Q: How can a small helical binder cover a patch of aromatic and methionine side chains while satisfying the charged groups around it? That is the problem posed by this site on bacterial ribosomal RNA large subunit methyltransferase H.

The target is: MKNIRLIWVGKTQEPYLRSGIKEYMHKLSHYIKIDLDVIKPARYSSGNVKKWRKLETEKMIKTLDASELNIFLDQKGERNSSRDLAKYFENQISSGIYRVNFFIGGAYGIDKSILPLGIKYLSLSEMTFTHQMVRLFLLEQIYRAFTIIRGQPYHNF

The starting minibinder, of 67 residues, is: SFEEDFRRRAAVLLNLARRLPASNEKGERELRSAARKIRDGYPDDPEINSLYRDAMRALDELERARQ

Predicted starting complex, target first:
Amino acid sequence: MKNIRLIWVGKTQEPYLRSGIKEYMHKLSHYIKIDLDVIKPARYSSGNVKKWRKLETEKMIKTLDASELNIFLDQKGERNSSRDLAKYFENQISSGIYRVNFFIGGAYGIDKSILPLGIKYLSLSEMTFTHQMVRLFLLEQIYRAFTIIRGQPYHNF
Amino acid sequence: SFEEDFRRRAAVLLNLARRLPASNEKGERELRSAARKIRDGYPDDPEINSLYRDAMRALDELERARQ
């Protein structure tokens, strides 16, 4: 594993979240190359929430690479500790996988009915948070996982 | 553990209250809502309750500064 790519729907709107995300992106850049792909929200004059959710999920599917690992954030996904994620990353490093991709849906969520079989789903909390707050939580979890792998102190911003 | 990781994530989010500009009323409402949700999910957790109180105090100071 040489690269992490983050894929999420829409820009981070709130300045306080942008600041936190930027700081964790900076911290992570010392451990691994991080790329961000921002998908344009599906909010058109015609359609409804179900249609917009499906369109956004279809755009995410276009970025899937079967030769890479693809993880979708989902409240009902697998509950991983920071230590579990660290072990997962260590296994990918030794396996020679180039990239791990993390996907976060937009305000409409993800249409799981159109995702391919075998997609990994990860939960960061049993509570419902905004999709933009989940970005911060994901970055924190990834950062903690790398501090564990390297045996280094964890630093808050 | 998952719970310890959640406390860390809660701290990361709620400590943003100290960095919120007074002009950001939407951010204040969002952080108040998140703080209440976190406290309500772990009502007997002393670390969560301390994070909650600190965040709410910071947000109350912002509201007063905006007046």

A: It has to match both shape and charge. All structures and binding effects here are computed, with none measured in an experiment. Each design builds on the current lead, initially the starting sequence.

Q: The binder's G27, in helix 2, just grazes target E14 and Y16. Should I prioritize G27M?

A: No, predicted binding falls sharply. The model finds no reliable pose, so contacts cannot explain the loss. There may be too little room for a long side chain.

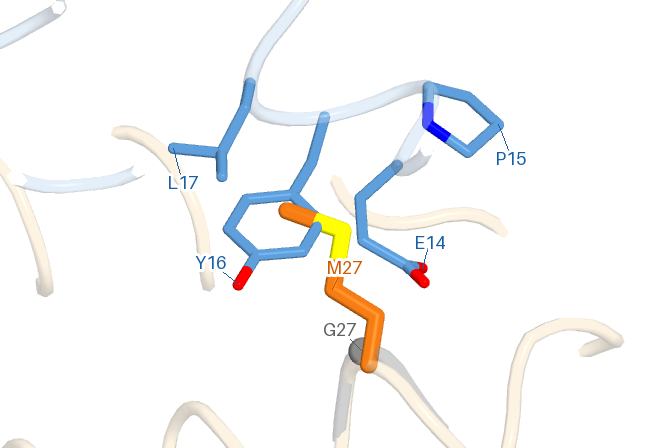
G27M is overlaid on the earlier pose near target E14, Y16 and L17, with the old side chain gray, the new one orange and target residues blue. Only one of the repeated predictions is pictured each time, with dashes for its possible hydrogen bonds; only those that persist from model to model count as bonds in the text.

Q: Binder E30, also in helix 2, hydrogen-bonds to target Y16 and lies against the like-charged E14. Is E30W predicted to bind worse than the current lead?

A: Yes, far worse. The tryptophan spreads over target E14, Y16, L17, T130 and M133, but binder R8 loses its salt bridge to target E140. Fitting the large ring may disturb the interface elsewhere.

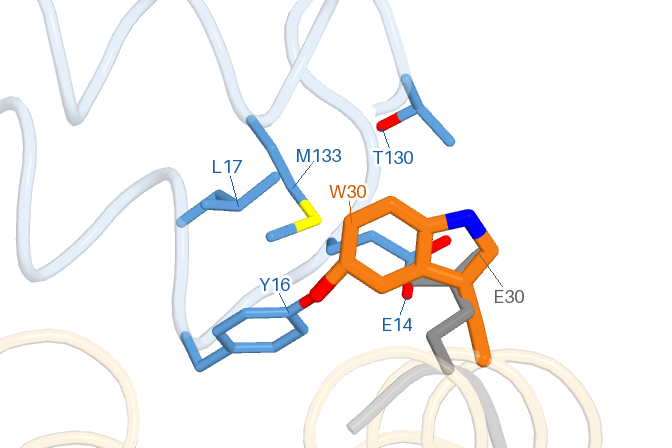
E30W is shown with target E14, Y16, L17, T130 and M133.

Q: With E30Q at that same position, is predicted binding better, or not?

A: Better, yes, and this becomes the current lead. Glutamine rests against target T130 instead of E14 and Y16. It plausibly eases charge repulsion without adding bulk.

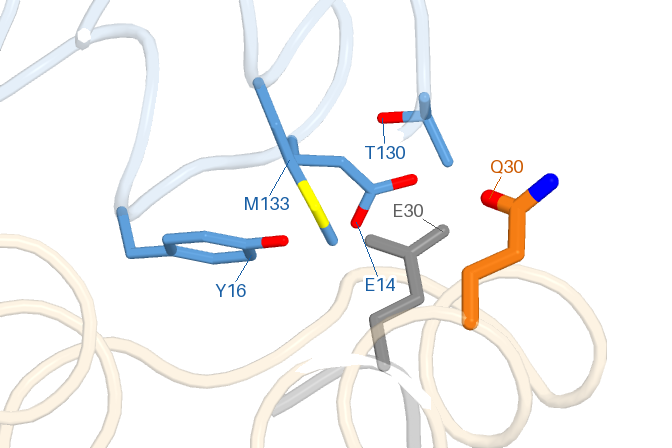
E30Q is shown with target E14, Y16, T130 and M133.

Q: Binder L20, in a loop, lies against target Y16, and their backbones share a hydrogen bond. True or false: L20W strengthens predicted binding.

A: False; it is computed to be much weaker. Tryptophan touches target P15 and Y16, but the backbone bond disappears, perhaps because the ring displaces the loop.

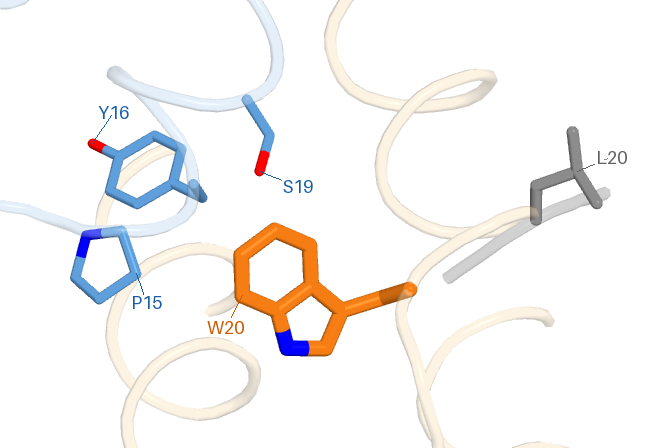
L20W is shown near target P15, Y16 and S19, with the old binder overlaid on the new pose.

Q: Binder F2, early in helix 1, contacts target R79, S123, L124 and S125. Is F2P expected to bind more tightly than the current lead?

A: No, far less tightly in the model. Proline only brushes target R79, and probably lacks the reach to replace the aromatic ring.

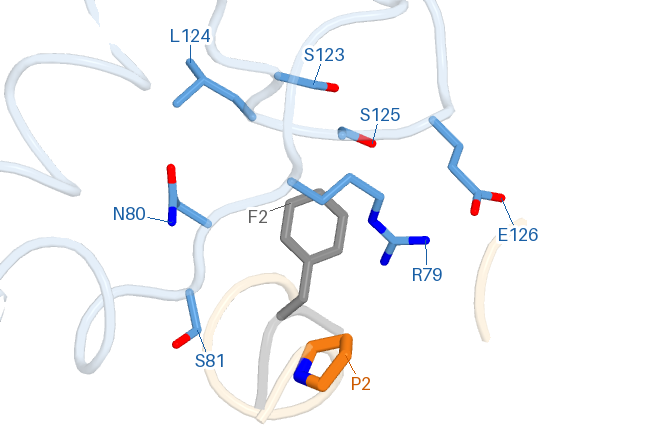
F2P is shown with target R79, S81, S123, L124 and S125.

Q: Binder V12, in helix 1, touches target Y24 and F157, while binder E61, in helix 3, makes no lasting contact. Would V12L/E61A outcompete the current lead?

A: Yes, plausibly: predicted binding improves, and both mutations carry forward. Leucine keeps valine's partners and adds target L136, F137 and E140, while A61 stays off the interface. Fuller hydrophobic packing is a likely reason, though neither mutation is tested alone.

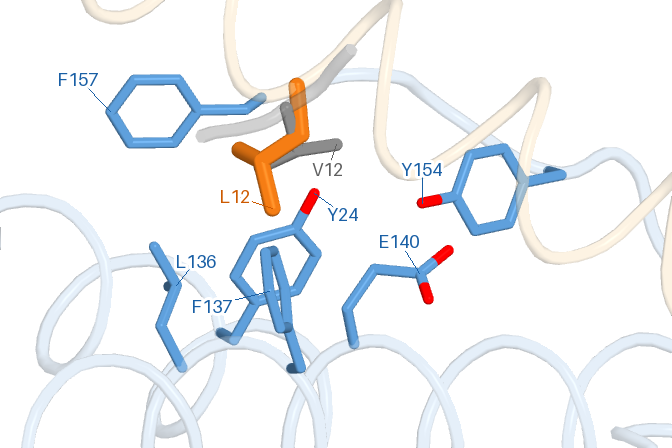
V12L is shown among target Y24, L136, F137, E140 and F157.

Q: The binder's loop residue N24 skims target E14 and Y16. Should I prioritize N24L?

A: No, expected binding drops steeply. Leucine settles against target Y16, while binder R19 loses its salt bridge to target E23. The contacts give no clear cause, but asparagine may support the loop's shape.

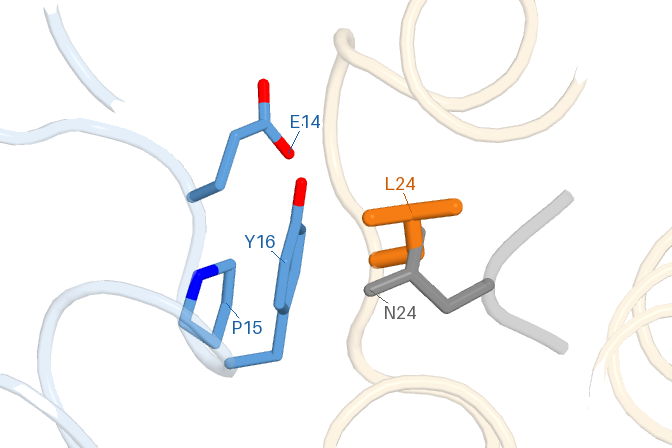
N24L is shown with target E14, P15 and Y16.

Q: At the binder's tip, S1 lightly touches target S81 and R83. Is S1D predicted to bind worse than the current lead?

A: No, they're comparable in the model, so S1 stays. Aspartate makes the same faint contacts, with no salt bridge to target R83. The chain end may be too loose to exploit that charge.

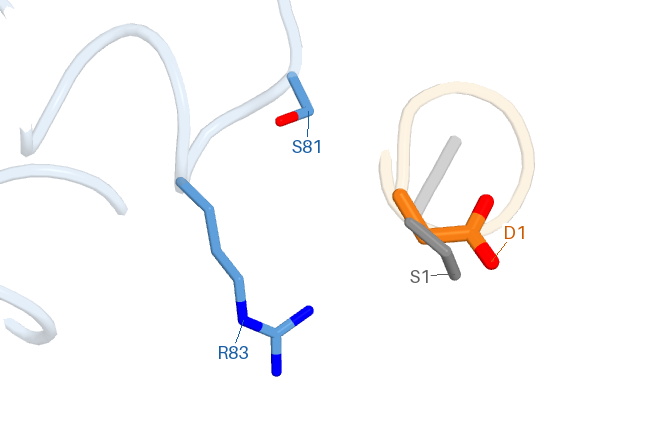
S1D is shown with target S81 and R83.

Q: Binder L12 sits among target Y24, L136, F137, E140 and F157. Is predicted binding better after L12F, or not?

A: It is computed to be much worse, and no dependable pose emerges. A rigid ring may not fit the space that accepts valine and leucine.

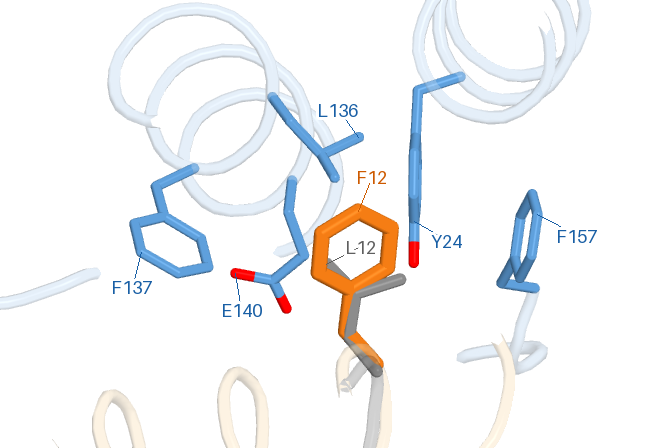
L12F is overlaid on the earlier pose among target Y24, L136, F137, E140 and F157.

Q: Binder R19, in helix 1, forms a salt bridge with target E23 and touches F157. Binder L31, in helix 2, leans on target Y16. True or false: R19V/L31M strengthens predicted binding.

A: False; modelled binding gets far weaker. V19 has no stable partner, while M31 still meets target Y16. The lost salt bridge is a reasonable suspect, but the two effects cannot be separated.

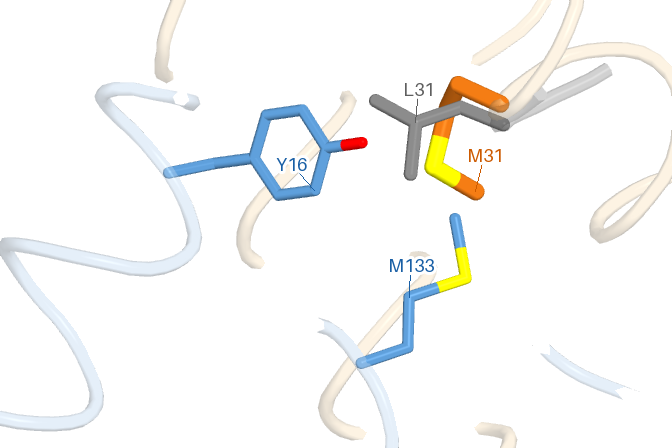
L31M is shown near target Y16 and M133, with the old binder overlaid on the new pose.

Q: Along helix 2, binder L31 meets target Y16 and binder A34 meets target F129. Is L31Y/A34V expected to bind more tightly than the current lead?

A: No, much less tightly, by prediction. Both keep their partners and V34 adds target M133, but binder R8 packs less against target E140. Either larger side chain might crowd the interface.

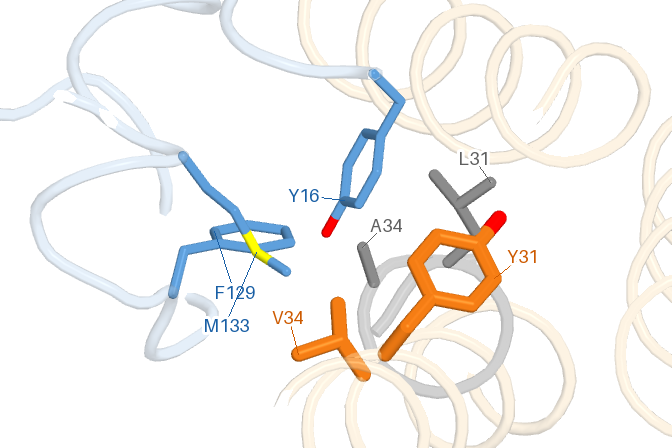
L31Y/A34V is shown with target Y16, F129 and M133.

Q: Binder F6, in helix 1, rests on target S125 and M127. Would F6M outcompete the current lead?

A: Plausibly it would. It is predicted to bind better and becomes the current lead. Methionine keeps both contacts, and binder R19 gains a hydrogen bond to the backbone of target F157. A flexible side chain may let the helix seat more comfortably.

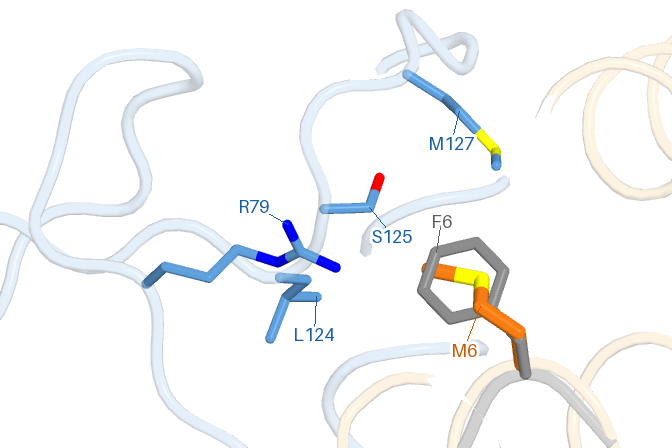
F6M is shown with target R79, L124, S125 and M127.

Q: Binder L31 still lies against target Y16. Should I prioritize L31S?

A: No, computed binding falls a long way. Serine hydrogen-bonds to that tyrosine instead of packing against it, apparently a poor exchange for covering its ring.

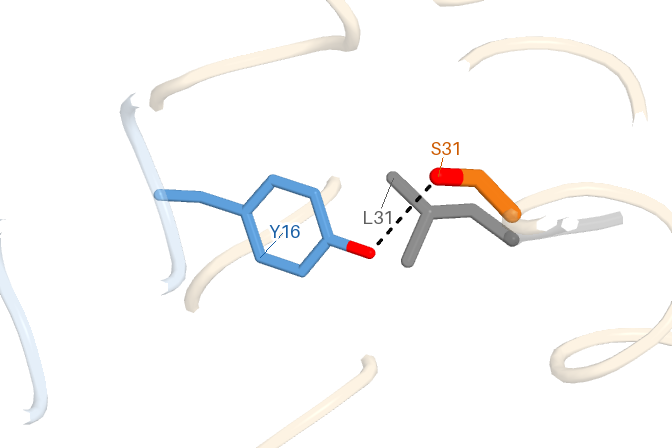
L31S is shown beside target Y16, with the old binder overlaid on the new pose.

Q: In the current lead, Q30 touches target E14 and Y16 and hydrogen-bonds to the latter. Is the reversal Q30E predicted to bind worse?

A: No, the predictions are comparable, and Q30 stays. Glutamate keeps the hydrogen bond and again puts a negative charge near target E14. Glutamine's earlier advantage thus seems to depend on the rest of the binder, and repulsion alone cannot explain it.

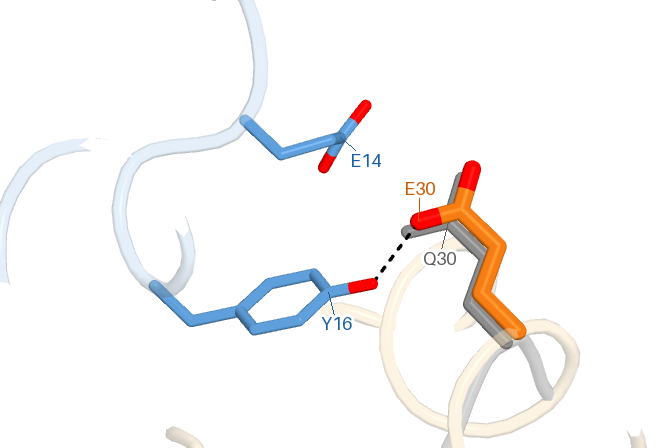
Q30E is shown with target E14 and Y16.

Q: The binder's loop residue Y42 hydrogen-bonds to target R79 and contacts M127. Is predicted binding better after Y42S, or not?

A: It is far worse in the model. Serine holds neither partner, the pose shifts, and binder F2 and M6 lose contacts too. The tyrosine may brace this end of the interface.

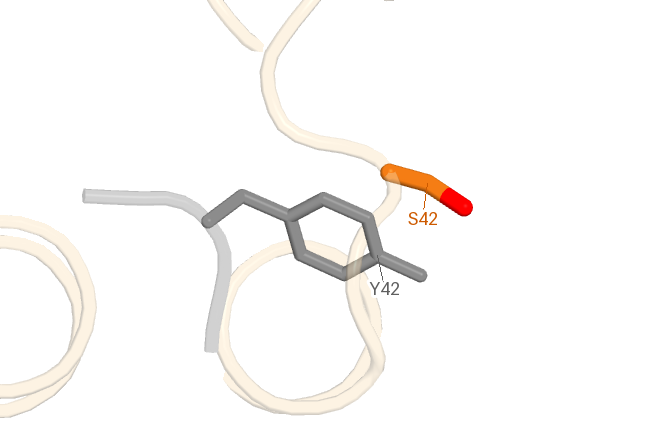
Y42S is shown with the old binder overlaid on the new pose and no target residue near enough to draw.

Q: Binder L13, in helix 1, sits against target M133 and F137. True or false: L13M strengthens predicted binding.

A: False; computed binding is essentially unchanged, so L13 stays. Methionine reaches the same partners, suggesting that either hydrophobic chain can serve.

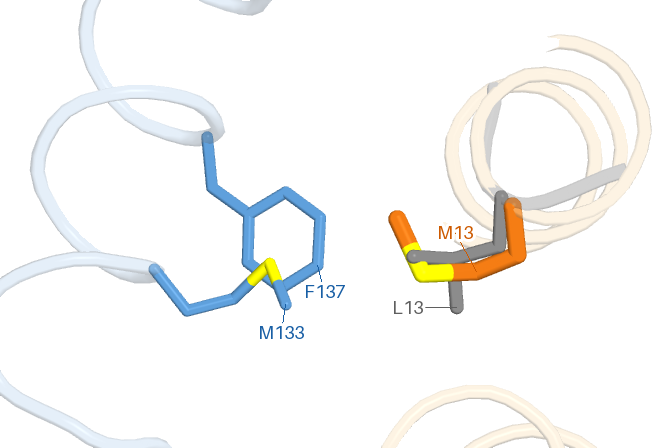
L13M is shown with target M133 and F137.

Q: With M6 in the binder, L12 still contacts target Y24, L136, F137, E140 and F157. In this setting, is L12F expected to bind more tightly than the current lead?

A: No, the prediction is again much weaker, with no trustworthy pose. That is consistent with a size or shape limit here.

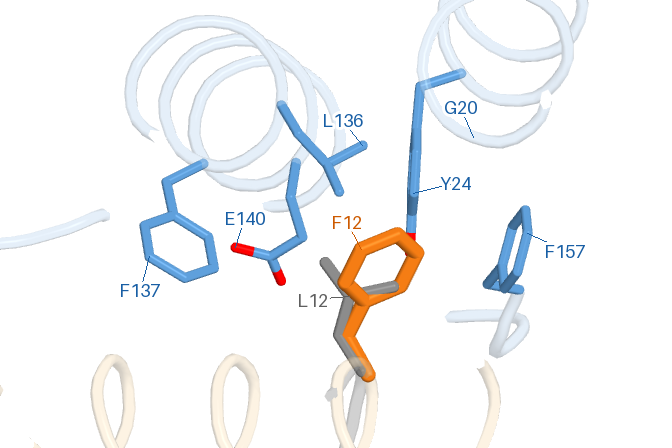
L12F is overlaid on the earlier pose among target G20, Y24, L136, F137 and F157.

Q: Would L31H, which replaces the binder's leucine against target Y16, outcompete the current lead?

A: No, it is predicted to lose by a wide margin. Histidine still touches that tyrosine, but binder K26 packs less against target E14 and binder R19 loses its salt bridge. Leucine's nonpolar, branched shape probably suits this spot better.

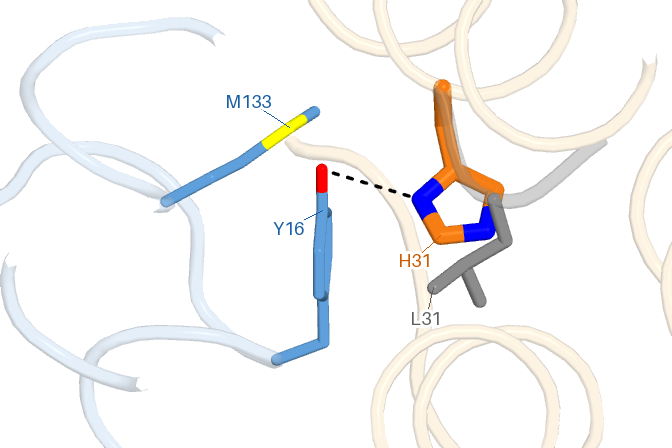
L31H is shown with target Y16 and M133.

Q: Which design is best overall?

A: It is F6M/V12L/E30Q/E61A, predicted to bind far better than the start, with a confidently modelled interface.

Its sequence is: SFEEDMRRRAALLLNLARRLPASNEKGERQLRSAARKIRDGYPDDPEINSLYRDAMRALDALERARQ

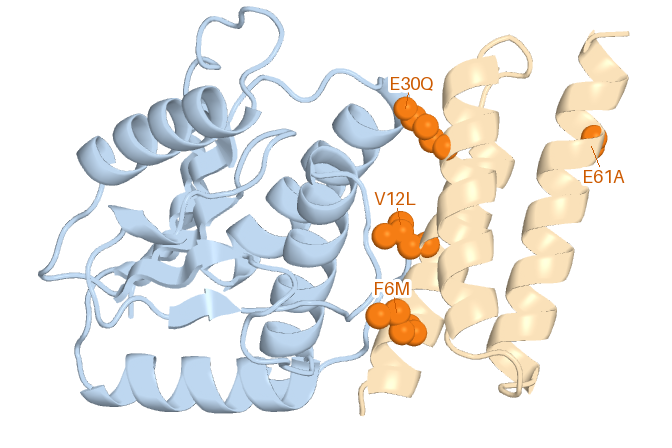
The whole final complex has the target pale blue, the binder pale orange and the side chains of F6M/V12L/E30Q/E61A as orange spheres.

Q: What does this target want from a binder?

A: The predictions favor a carefully sized hydrophobic face on helix 1: phenylalanine at 2, methionine at 6, leucine at 12, and leucine or methionine at 13. Polar contacts flank it, with binder D5, R8, R9 and R19 meeting target S82, E140, Q141 and E23 respectively, though none is tested alone.

Around target Y16, they favor binder L20 and L31, alongside the untested L16, with N24 and G27 retained and glutamine or, in some settings, glutamate at 30. Binder Y42 is best kept against target R79 and M127.

They disfavor large replacements at binder positions 12, 20, 27 and 30, polar ones at 31, and loss of the aromatic rings at 2 and 42. Extra local contact is not enough to improve predicted binding, and the better designs use medium-sized side chains that leave most of the interface intact.